Nanobody substitutions against a metallo-beta-lactamase domain protein

The site on this target, a metallo-beta-lactamase domain-containing protein from the Terrabacteria group, mixes greasy loops with polar and charged groups. A nanobody has to cover the nonpolar surface without burying polar atoms unpaired. All structures and binding effects here are inferred by computation, not observed.

Target sequence: MKLTENIYLVGGGPFGLSHEFDSSIYLVDCGNDFVLIDTGAGIDTYKIIDNVKKDGLNPEKISYIFLTHSHADHSSGAAELQKKLGAEVCISEIEADLLSSDDEKKLQLDVAKRSGLYSPDYTFKPCKASKLLKHNALIKVGKFTFRSIVVPGHSKGSICYYAELPEGKTLFTGDVVFFDGAIGLLNCEGSSLSDYREYINRIEDLNIEILLPGHFVFSLSNSDRHIKKAINSLRLLGIPKNFI

Starting nanobody: QVQLVESGGGSVQAGGSLRLSCAASGNTSSIEVMGWFRQGPGKEREGVASIDLESGGKYYTDSVKGRFTISQDNAKNTIYLQMNSLKPEDTAMYFCAGLVQRPLGVFSVYYEYYWGRGTQVTVSS

Modelled complex:
Amino acid sequence: MKLTENIYLVGGGPFGLSHEFDSSIYLVDCGNDFVLIDTGAGIDTYKIIDNVKKDGLNPEKISYIFLTHSHADHSSGAAELQKKLGAEVCISEIEADLLSSDDEKKLQLDVAKRSGLYSPDYTFKPCKASKLLKHNALIKVGKFTFRSIVVPGHSKGSICYYAELPEGKTLFTGDVVFFDGAIGLLNCEGSSLSDYREYINRIEDLNIEILLPGHFVFSLSNSDRHIKKAINSLRLLGIPKNFI
Amino acid sequence: QVQLVESGGGSVQAGGSLRLSCAASGNTSSIEVMGWFRQGPGKEREGVASIDLESGGKYYTDSVKGRFTISQDNAKNTIYLQMNSLKPEDTAMYFCAGLVQRPLGVFSVYYEYYWGRGTQVTVSS
């Protein structure tokens, strides 16, 4: 589904675009090359490729896969897509060990299955990343440059990907910040409200036009208001709006 | 439960100083952030300053930056607000507050405020 001149939504379970366990999956048309943002849960991953084709795009042009973090609903499709497309898989250096792990306890997938978030027979598909990103790394893809902004809070190595596109300043936030300033705090290891308060200012002064989160509604104009609302809710004893 | 008790309020002339204290008792290890709200005559309650008890990160509302300092003494489970260069517009009831994160489900959370009874600060011209 085309969202803007250069941005497509090519997966997402709640949108009915791909498997029900998938987070939102974006594609950026960078000219000769494409970027895919996240990969879903690794179930029926061919649907992501089919959506790219249905939008009139050549999937073989996907040269980079940018992972926002290692949680299964975002990253478990990465290994299959890396193999099929020859794309370079990028993630924070902080989350690389989780991405490559098959230990369900380390991934907290055992708890997620017991809670009913995933079916009991679901398995995470490990991936070895091609590039490990530091905070403020710059990645040029075709005609655009992406900046990796590490914002701990949802996970230790969560990345917001920033780009200055012709349609406006764009932020792919994964599960860091959502529409209306909601945050992605979990009651699990690696998620921390203290980290949110310490690091959320890393996205404060971007003046973004376009917000593309890993879940729920996206926003295509005047989107800096969502970032400001999240930041303000984390200051002066504010109660942050949480995504679940 | 968490209990918060303020002290150090009073009357002072403009340009003067006061130091507020807030002592926390009960299940204090569950408190993520502490700080101060104030409510002036005919005004809504507003945040003044906060401190993250783990990281030490501090925030101030714009009207008090450079004049007020929040600090903590973890050995006494106490936070302080040093208020310098006081102005008549700082006149308010000052409330200590604590923010506690609680589990709601397996991965979900909610937040709970704990409030002190307040201490009056009056700044005369």
């Amino acid at each position: 589904m085309k969202l803007t001149e250069n941005i497509y939504l090519v997966g997402g379970g709640p949108f009915g675009l791909s498997h029900e366990f998938d987070s939102s999956i974006y594609l950026v048309d960078c000219g000769n090359d494409f970027v895919l943002i996240d990969t879903g849960a690794g179930i029926d991953t061919y649907k992501i490729i089919d959506n790219v084709k249905k939008d009139g795009l050549n999937p073989e042009k996907i040269s980079y896969i940018f992972l926002t973090h290692s949680h299964a609903d975002h990253s478990s499709g990465a290994a299959e897509l890396q193999k099929k497309l020859g794309a370079e898989v990028c993630i924070s250096e902080i989350e690389a060990d989780l991405l490559s792990s098959d230990d369900e306890k380390k991934l907290q997938l055992d708890v997620a299955k017991r809670s009913g978030l995933y079916s009991p027979d679901y398995t995470f598909k490990p991936c070895k990343a091609s590039k490990l990103l530091k905070h403020n790394a710059l990645i040029k893809v075709g005609k655009f440059t992406f900046r990796s902004i590490v914002v701990p809070g949802h996970s230790k190595g969560s990345i917001c990907y920033y780009a200055e596109l012709p349609e406006g300043k764009t932020l792919f936030t994964g599960d860091v910040v959502f529409f209306d300033g909601a945050i992605g705090l979990l009651n699990c290891e690696g998620s921390s409200l203290s980290d949110y308060r310490e690091y959320i200012n890393r996205i404060e002064d971007l003046n973004i036009e376009i917000l593309l989160p890993g879940h729920f509604v996206f926003s295509l104009s005047n989107s800096d208001r969502h970032i400001k609302k999240a930041i303000n809710s984390l200051r002066l004893l504010g109660i942050p709006k949480n995504f679940i | 439960q968490v209990q918060l008790v303020e002290s150090g309020g009073g009357s002072v002339q403009a340009g003067g100083s006061l130091r507020l204290s807030c002592a926390a008792s009960g299940n204090t290890s569950s408190i993520e952030v502490m700080g101060w709200f104030r409510q002036g005559p005919g005004k809504e309650r507003e945040g003044v300053a906060s401190i993250d008890l783990e990281s030490g990160g501090k925030y101030y509302t714009d009207s008090v930056k450079g004049r007020f300092t929040i600090s903590q003494d973890n050995a006494k489970n106490t936070i302080y607000l040093q208020m310098n260069s006081l102005k008549p517009e700082d006149t308010a009831m000052y409330f200590c507050a604590g923010l506690v994160q609680r589990p709601l489900g397996v991965f979900s959370v909610y937040y709970e405020y704990y409030w002190g009874r307040g201490t009056q600060v009056t700044v005369s011209s």

Numbering runs sequentially along each chain, without an antibody scheme. Every substitution is in the binder and is made on the baseline, the best design so far.

1. In the modelled complex, the mutant with G35->R, G98->A, G105->A and Y111->S binds far less favorably than the baseline. It has no reliable docked position. Serine is too small to replace the CDR3 tyrosine on target L185, L193, I239 and P240, and the three glycines, each grazing the target, may allow little room. No single substitution can be blamed.

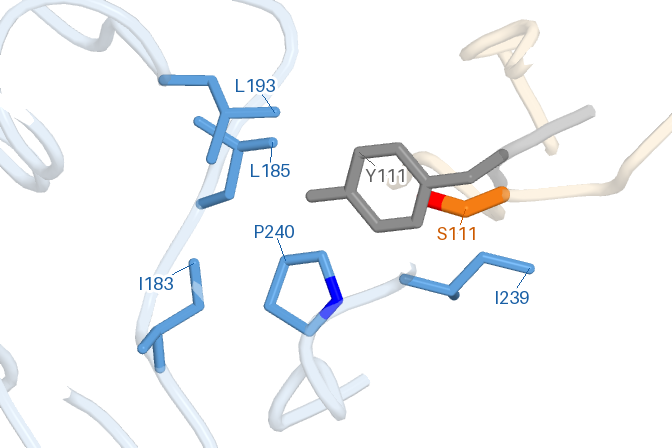
Y111->S beside target L185, L193, I239 and P240, with the old side chain gray, the new one orange and target residues blue. Throughout, dashed lines are the polar contacts of just the one model drawn; the text follows the consensus of the predictions, so the two can differ.

2. Our calculations indicate that S50->G, S55->T, Y59->F and Y113->T together strongly disfavor complex formation. The mutant's placement is uncertain. In the baseline, binder S50, Y59 and Y113 hydrogen-bond to the backbone of target L236, R197 and L237, respectively. Removing or relocating all three hydroxyls plausibly costs too much.

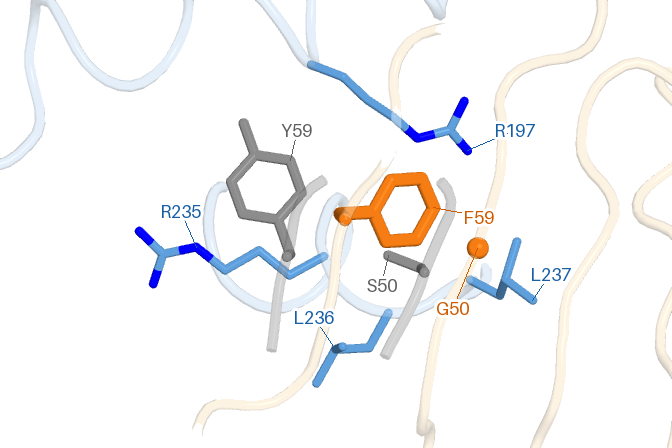
Y59->F and S50->G with target R197, R235, L236 and L237.

3. If F107->L is tested, it is expected to come out ahead of the baseline. This CDR3 residue keeps its backbone hydrogen bond to target N187 and its packing against V111, L117 and C188, while exchanging A112 for S115. The smaller leucine may fit more comfortably against the helix. It joins the baseline.

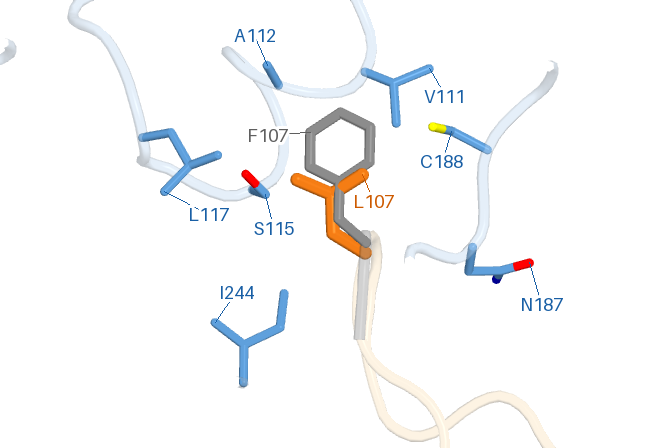
F107->L among target V111, A112, S115, L117, N187 and C188.

4. For Y111->R, the binding prediction is much weaker than the baseline. Arginine still reaches target L185 and I239 but leaves L193 and P240. A charge probably sits poorly on this nonpolar patch, and a new backbone hydrogen bond from binder V106 to target N187 does not compensate.

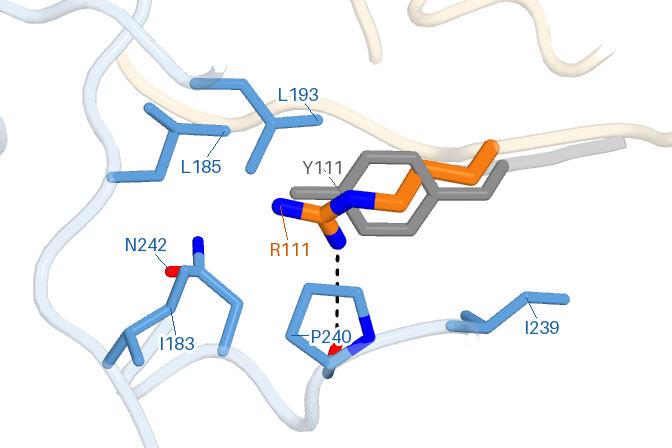
Y111->R with target L185, L193, I239 and P240.

5. Following S50->M and D52->T in CDR2, predicted binding is greatly reduced. Methionine adds contact with target R197, but threonine loses the aspartate's hydrogen bond and packing with target S194, as well as its negative charge. Binder E54 also leaves S194, while E32 gains a bond to its backbone. The polar losses may dominate, though neither substitution is isolated.

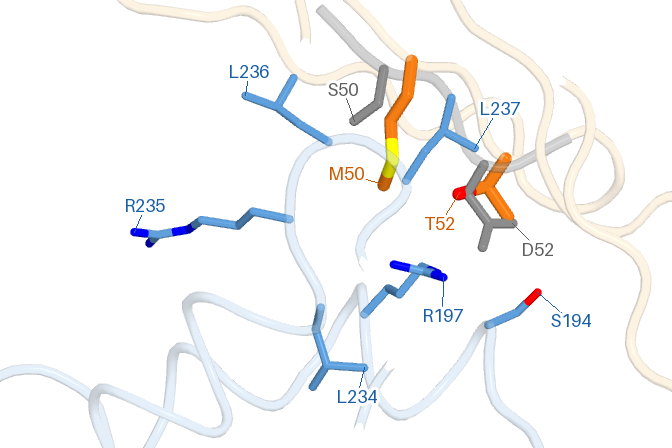
S50->M and D52->T near target S194, R197, L236 and L237.

6. The Y59->I mutant is modelled to bind less favorably than the baseline. Both side chains lie against target R235 and L236, so the contacts do not explain the drop. A flat ring may simply cover this surface better.

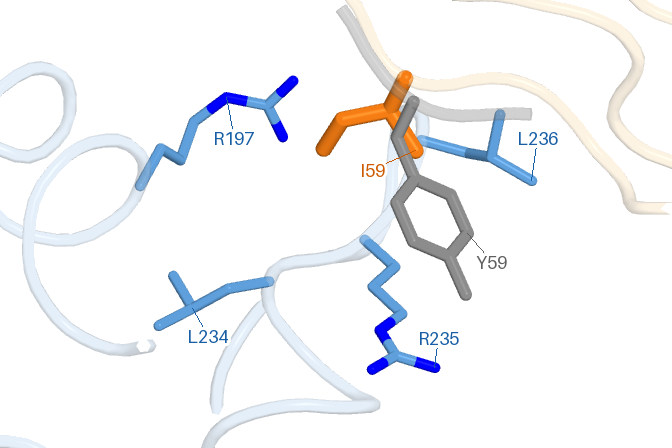
Y59->I with target R197, R235 and L236.

7. Calculations indicate that V33->P, G35->L, S108->I and Y113->I together work heavily against binding. No dependable complex emerges. In the baseline, binder V33, G35 and Y113 all border target L237, and S108 meets target I244. Proline may distort CDR1 and leucine may crowd L237, but the causes cannot be separated.

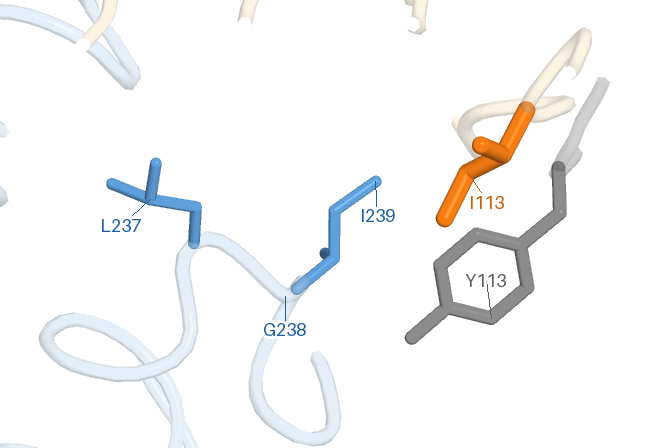
Y113->I beside target L237, G238 and I239.

8. Tested alone, P103->G is predicted to fall behind the baseline. Either residue only brushes target N187, but binder S108 loses contact with target I244. This suggests that proline's rigidity helps hold CDR3 in shape.

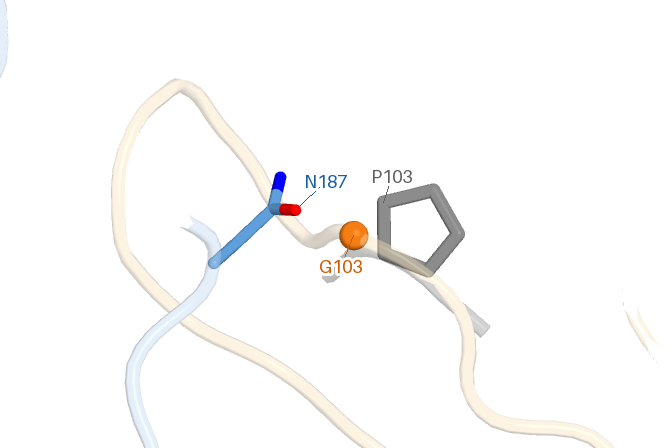
P103->G near target N187.

9. For P103->S with S108->L, the computed verdict is weakened binding. Serine gains a hydrogen bond to target N187, and leucine rests on target I244 as its predecessor does. The drop again fits a structural role for proline, although leucine could contribute.

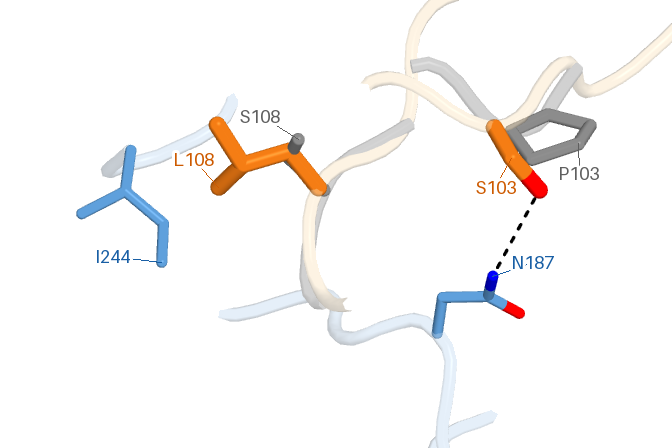
S108->L and P103->S with target N187 and I244.

10. Following L99->F, modelled binding is sharply reduced. The CDR3 ring keeps target I239, leaves L237 and reaches L193 and P240, while binder Y111 loses L193. The larger side chain appears to compete with its neighbor for the same surface.

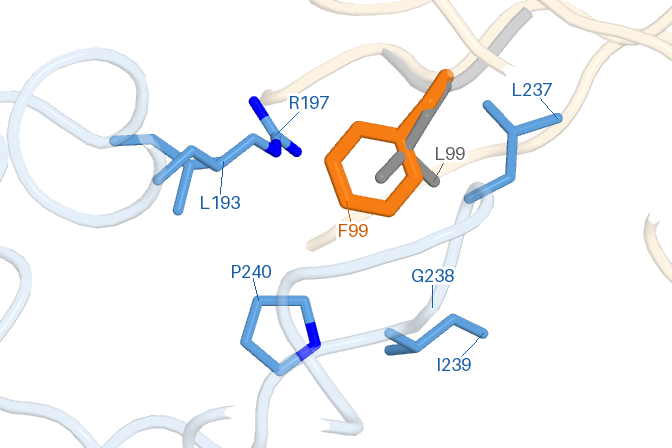
L99->F among target L193, L237, I239 and P240.

11. In the modelled complex, the S108->Y and Y113->L mutant binds more favorably than the baseline. Tyrosine extends position 108 from target I244 onto L186 and F243, a nonpolar surface suited to a ring. Leucine 113 still packs against target L237 and I239 but gives up the backbone hydrogen bond. In CDR2, S50 and E54 gain bonds to target R197 and S194, while binder L107 and Y111 lose target L117 and I239, respectively. The wider coverage at 108 is a plausible but unisolated cause, and both substitutions carry forward.

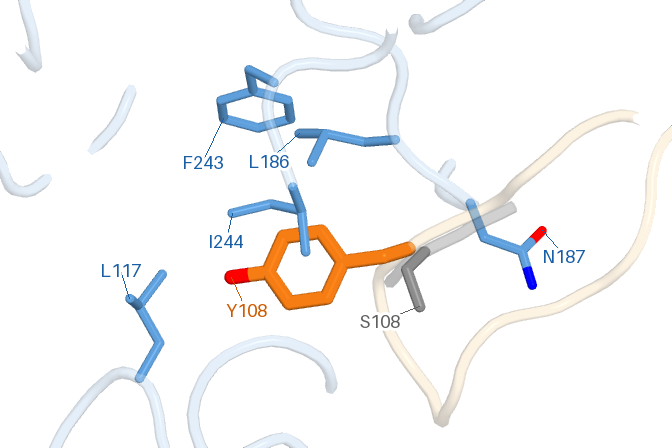
S108->Y with target L186, F243 and I244.

12. Our calculations indicate that S50->I, I51->Q, L99->R and Y111->L together strongly disfavor the complex. Isoleucine cannot make the serine's hydrogen bonds to target R197 and the R235 backbone, and glutamine 51 finds no lasting partner. Arginine 99 bonds to the target G238 backbone but brings its charge close to R197, which gains a salt bridge with binder E32. Leucine 111 trades target L185 for I239. Repulsion and lost hydrogen bonds are the likeliest costs.

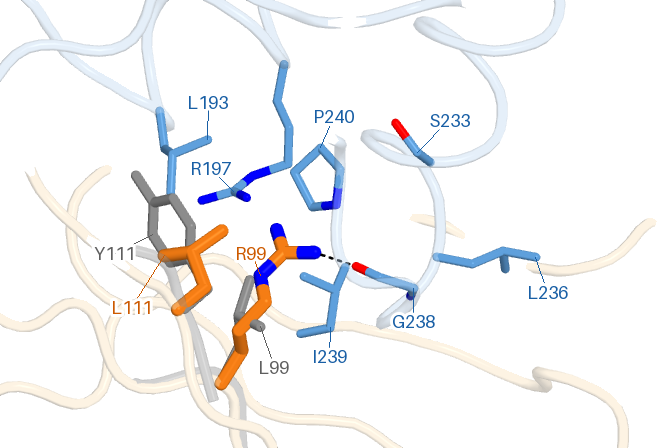
L99->R and Y111->L near target L193, R197, G238, I239 and P240.

13. If S30->I and V106->P are tested, they should come out about level with the baseline in predicted binding. Position 30 stays off the target. Proline keeps target S115 and adds R114, while binder E32 loses target L193. These small changes may cancel, and neither substitution is kept.

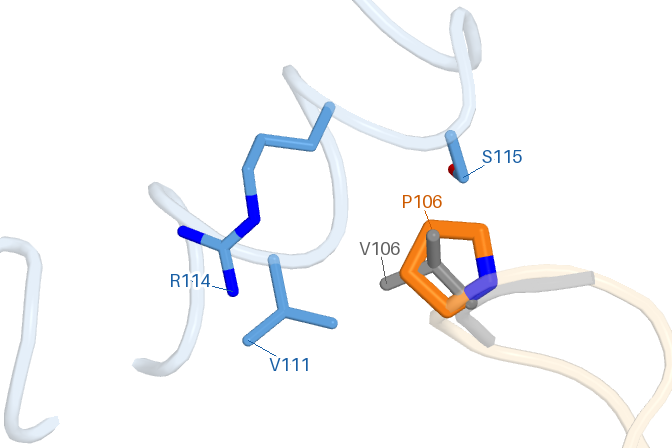
V106->P beside target V111, R114 and S115.

14. For I31->L, E54->K, Q101->V and Y111->L, the binding prediction is improved over the baseline. Valine 101 settles on target L185, giving a nonpolar contact where glutamine has no steady one. Leucine 111 releases target L185 and L193, keeps P240 and adds N242. Lysine 54 forfeits a hydrogen bond to target S194, and position 31 remains out of contact. Elsewhere, binder F37 and V106 gain packing, while V33 and L113 leave target L237. Valine may cover what the tyrosine vacates, but credit belongs to the set, and all four enter the baseline.

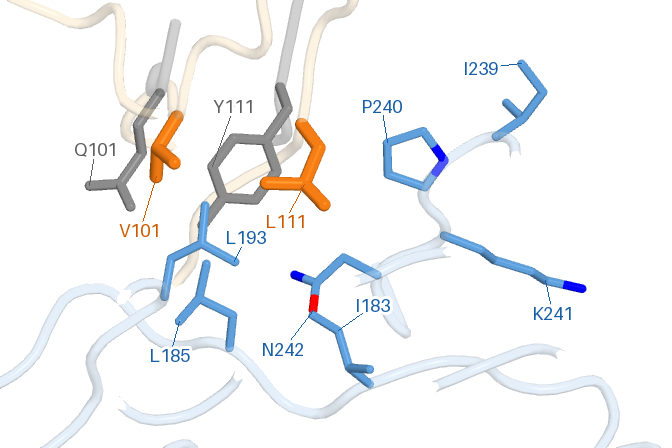
Y111->L and Q101->V with target L185, L193, P240 and N242.

15. Following L111->V, computed binding is essentially unaltered. Valine holds target P240 and exchanges N242 for I239. Binder S50 switches its backbone partner from target R235 to L236, and binder D52 loses its bond to target S194. Either aliphatic side chain seems adequate here, and leucine stays.

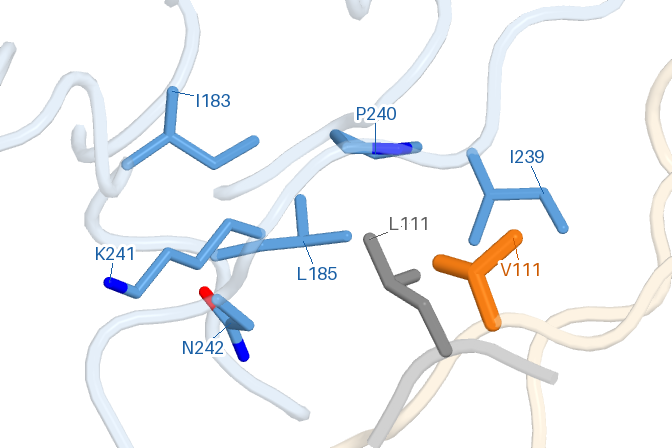
L111->V with target I239, P240 and N242.

16. The mutant with G57->W, V101->W, V106->L and L107->Y is modelled to bind far less favorably than the baseline. Tryptophan 57 lies against target R197 and E198, but the hydrogen bonds from binder positions 57 and 59 to R197 disappear. Tryptophan 101 moves from target L185 to N187. Positions 106 and 107 both leave target V111 and S115, with the tyrosine shifting toward L117 and L186. The combined bulk probably displaces both loops.

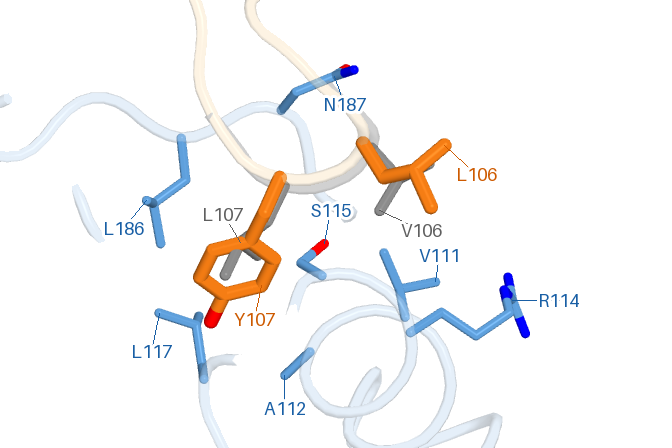
L107->Y and V106->L near target V111, R114, S115, L117 and L186.

The best design is mutant 14, which carries I31->L, E54->K, Q101->V, F107->L, S108->Y, Y111->L and Y113->L. It is predicted to bind far better than the starting nanobody, with a confidently modelled interface.

Final nanobody: QVQLVESGGGSVQAGGSLRLSCAASGNTSSLEVMGWFRQGPGKEREGVASIDLKSGGKYYTDSVKGRFTISQDNAKNTIYLQMNSLKPEDTAMYFCAGLVVRPLGVLYVYLELYWGRGTQVTVSS

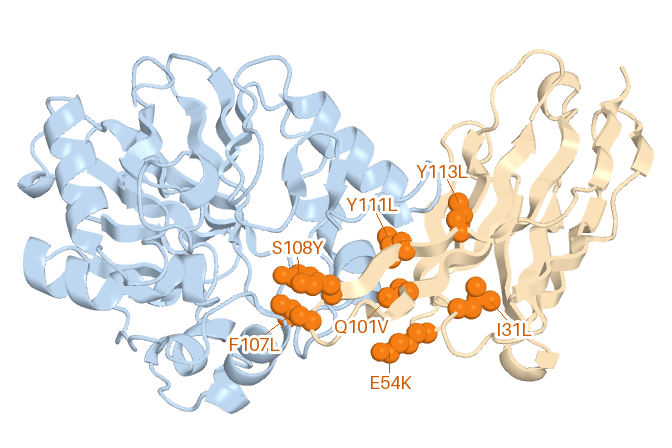
The whole final complex, with the target pale blue, the binder pale orange and side chains that differ from the start as orange spheres.

The predictions favor a largely nonpolar CDR3 with side chains sized to their sites. Leucine at binder 107 beats phenylalanine against the helix bearing target V111, while its backbone pairs with target N187. The best design also puts a tyrosine ring at 108 on target L186, F243 and I244, and valines at 101 and 109 on target L185. Leucines at 99 and 113 cover target P240 and I239, and 111 accepts leucine or valine. Proline at 103 seems worth keeping for loop shape.

In CDR2, the predictions favor polar partners for target S194 and R197: a small hydroxyl at binder 50, aspartate at 52 for a hydrogen bond and salt bridge, glycine at 57 and tyrosine at 59. Binder V33 and F37 add nonpolar cover on target L236. The models disfavor arginine at 111 and phenylalanine at 99. Less certainly, since these occur only in combinations, they disfavor positive charge at 99 near target R197, replacing S50 or D52, and adding bulk at 35, 57 or 101.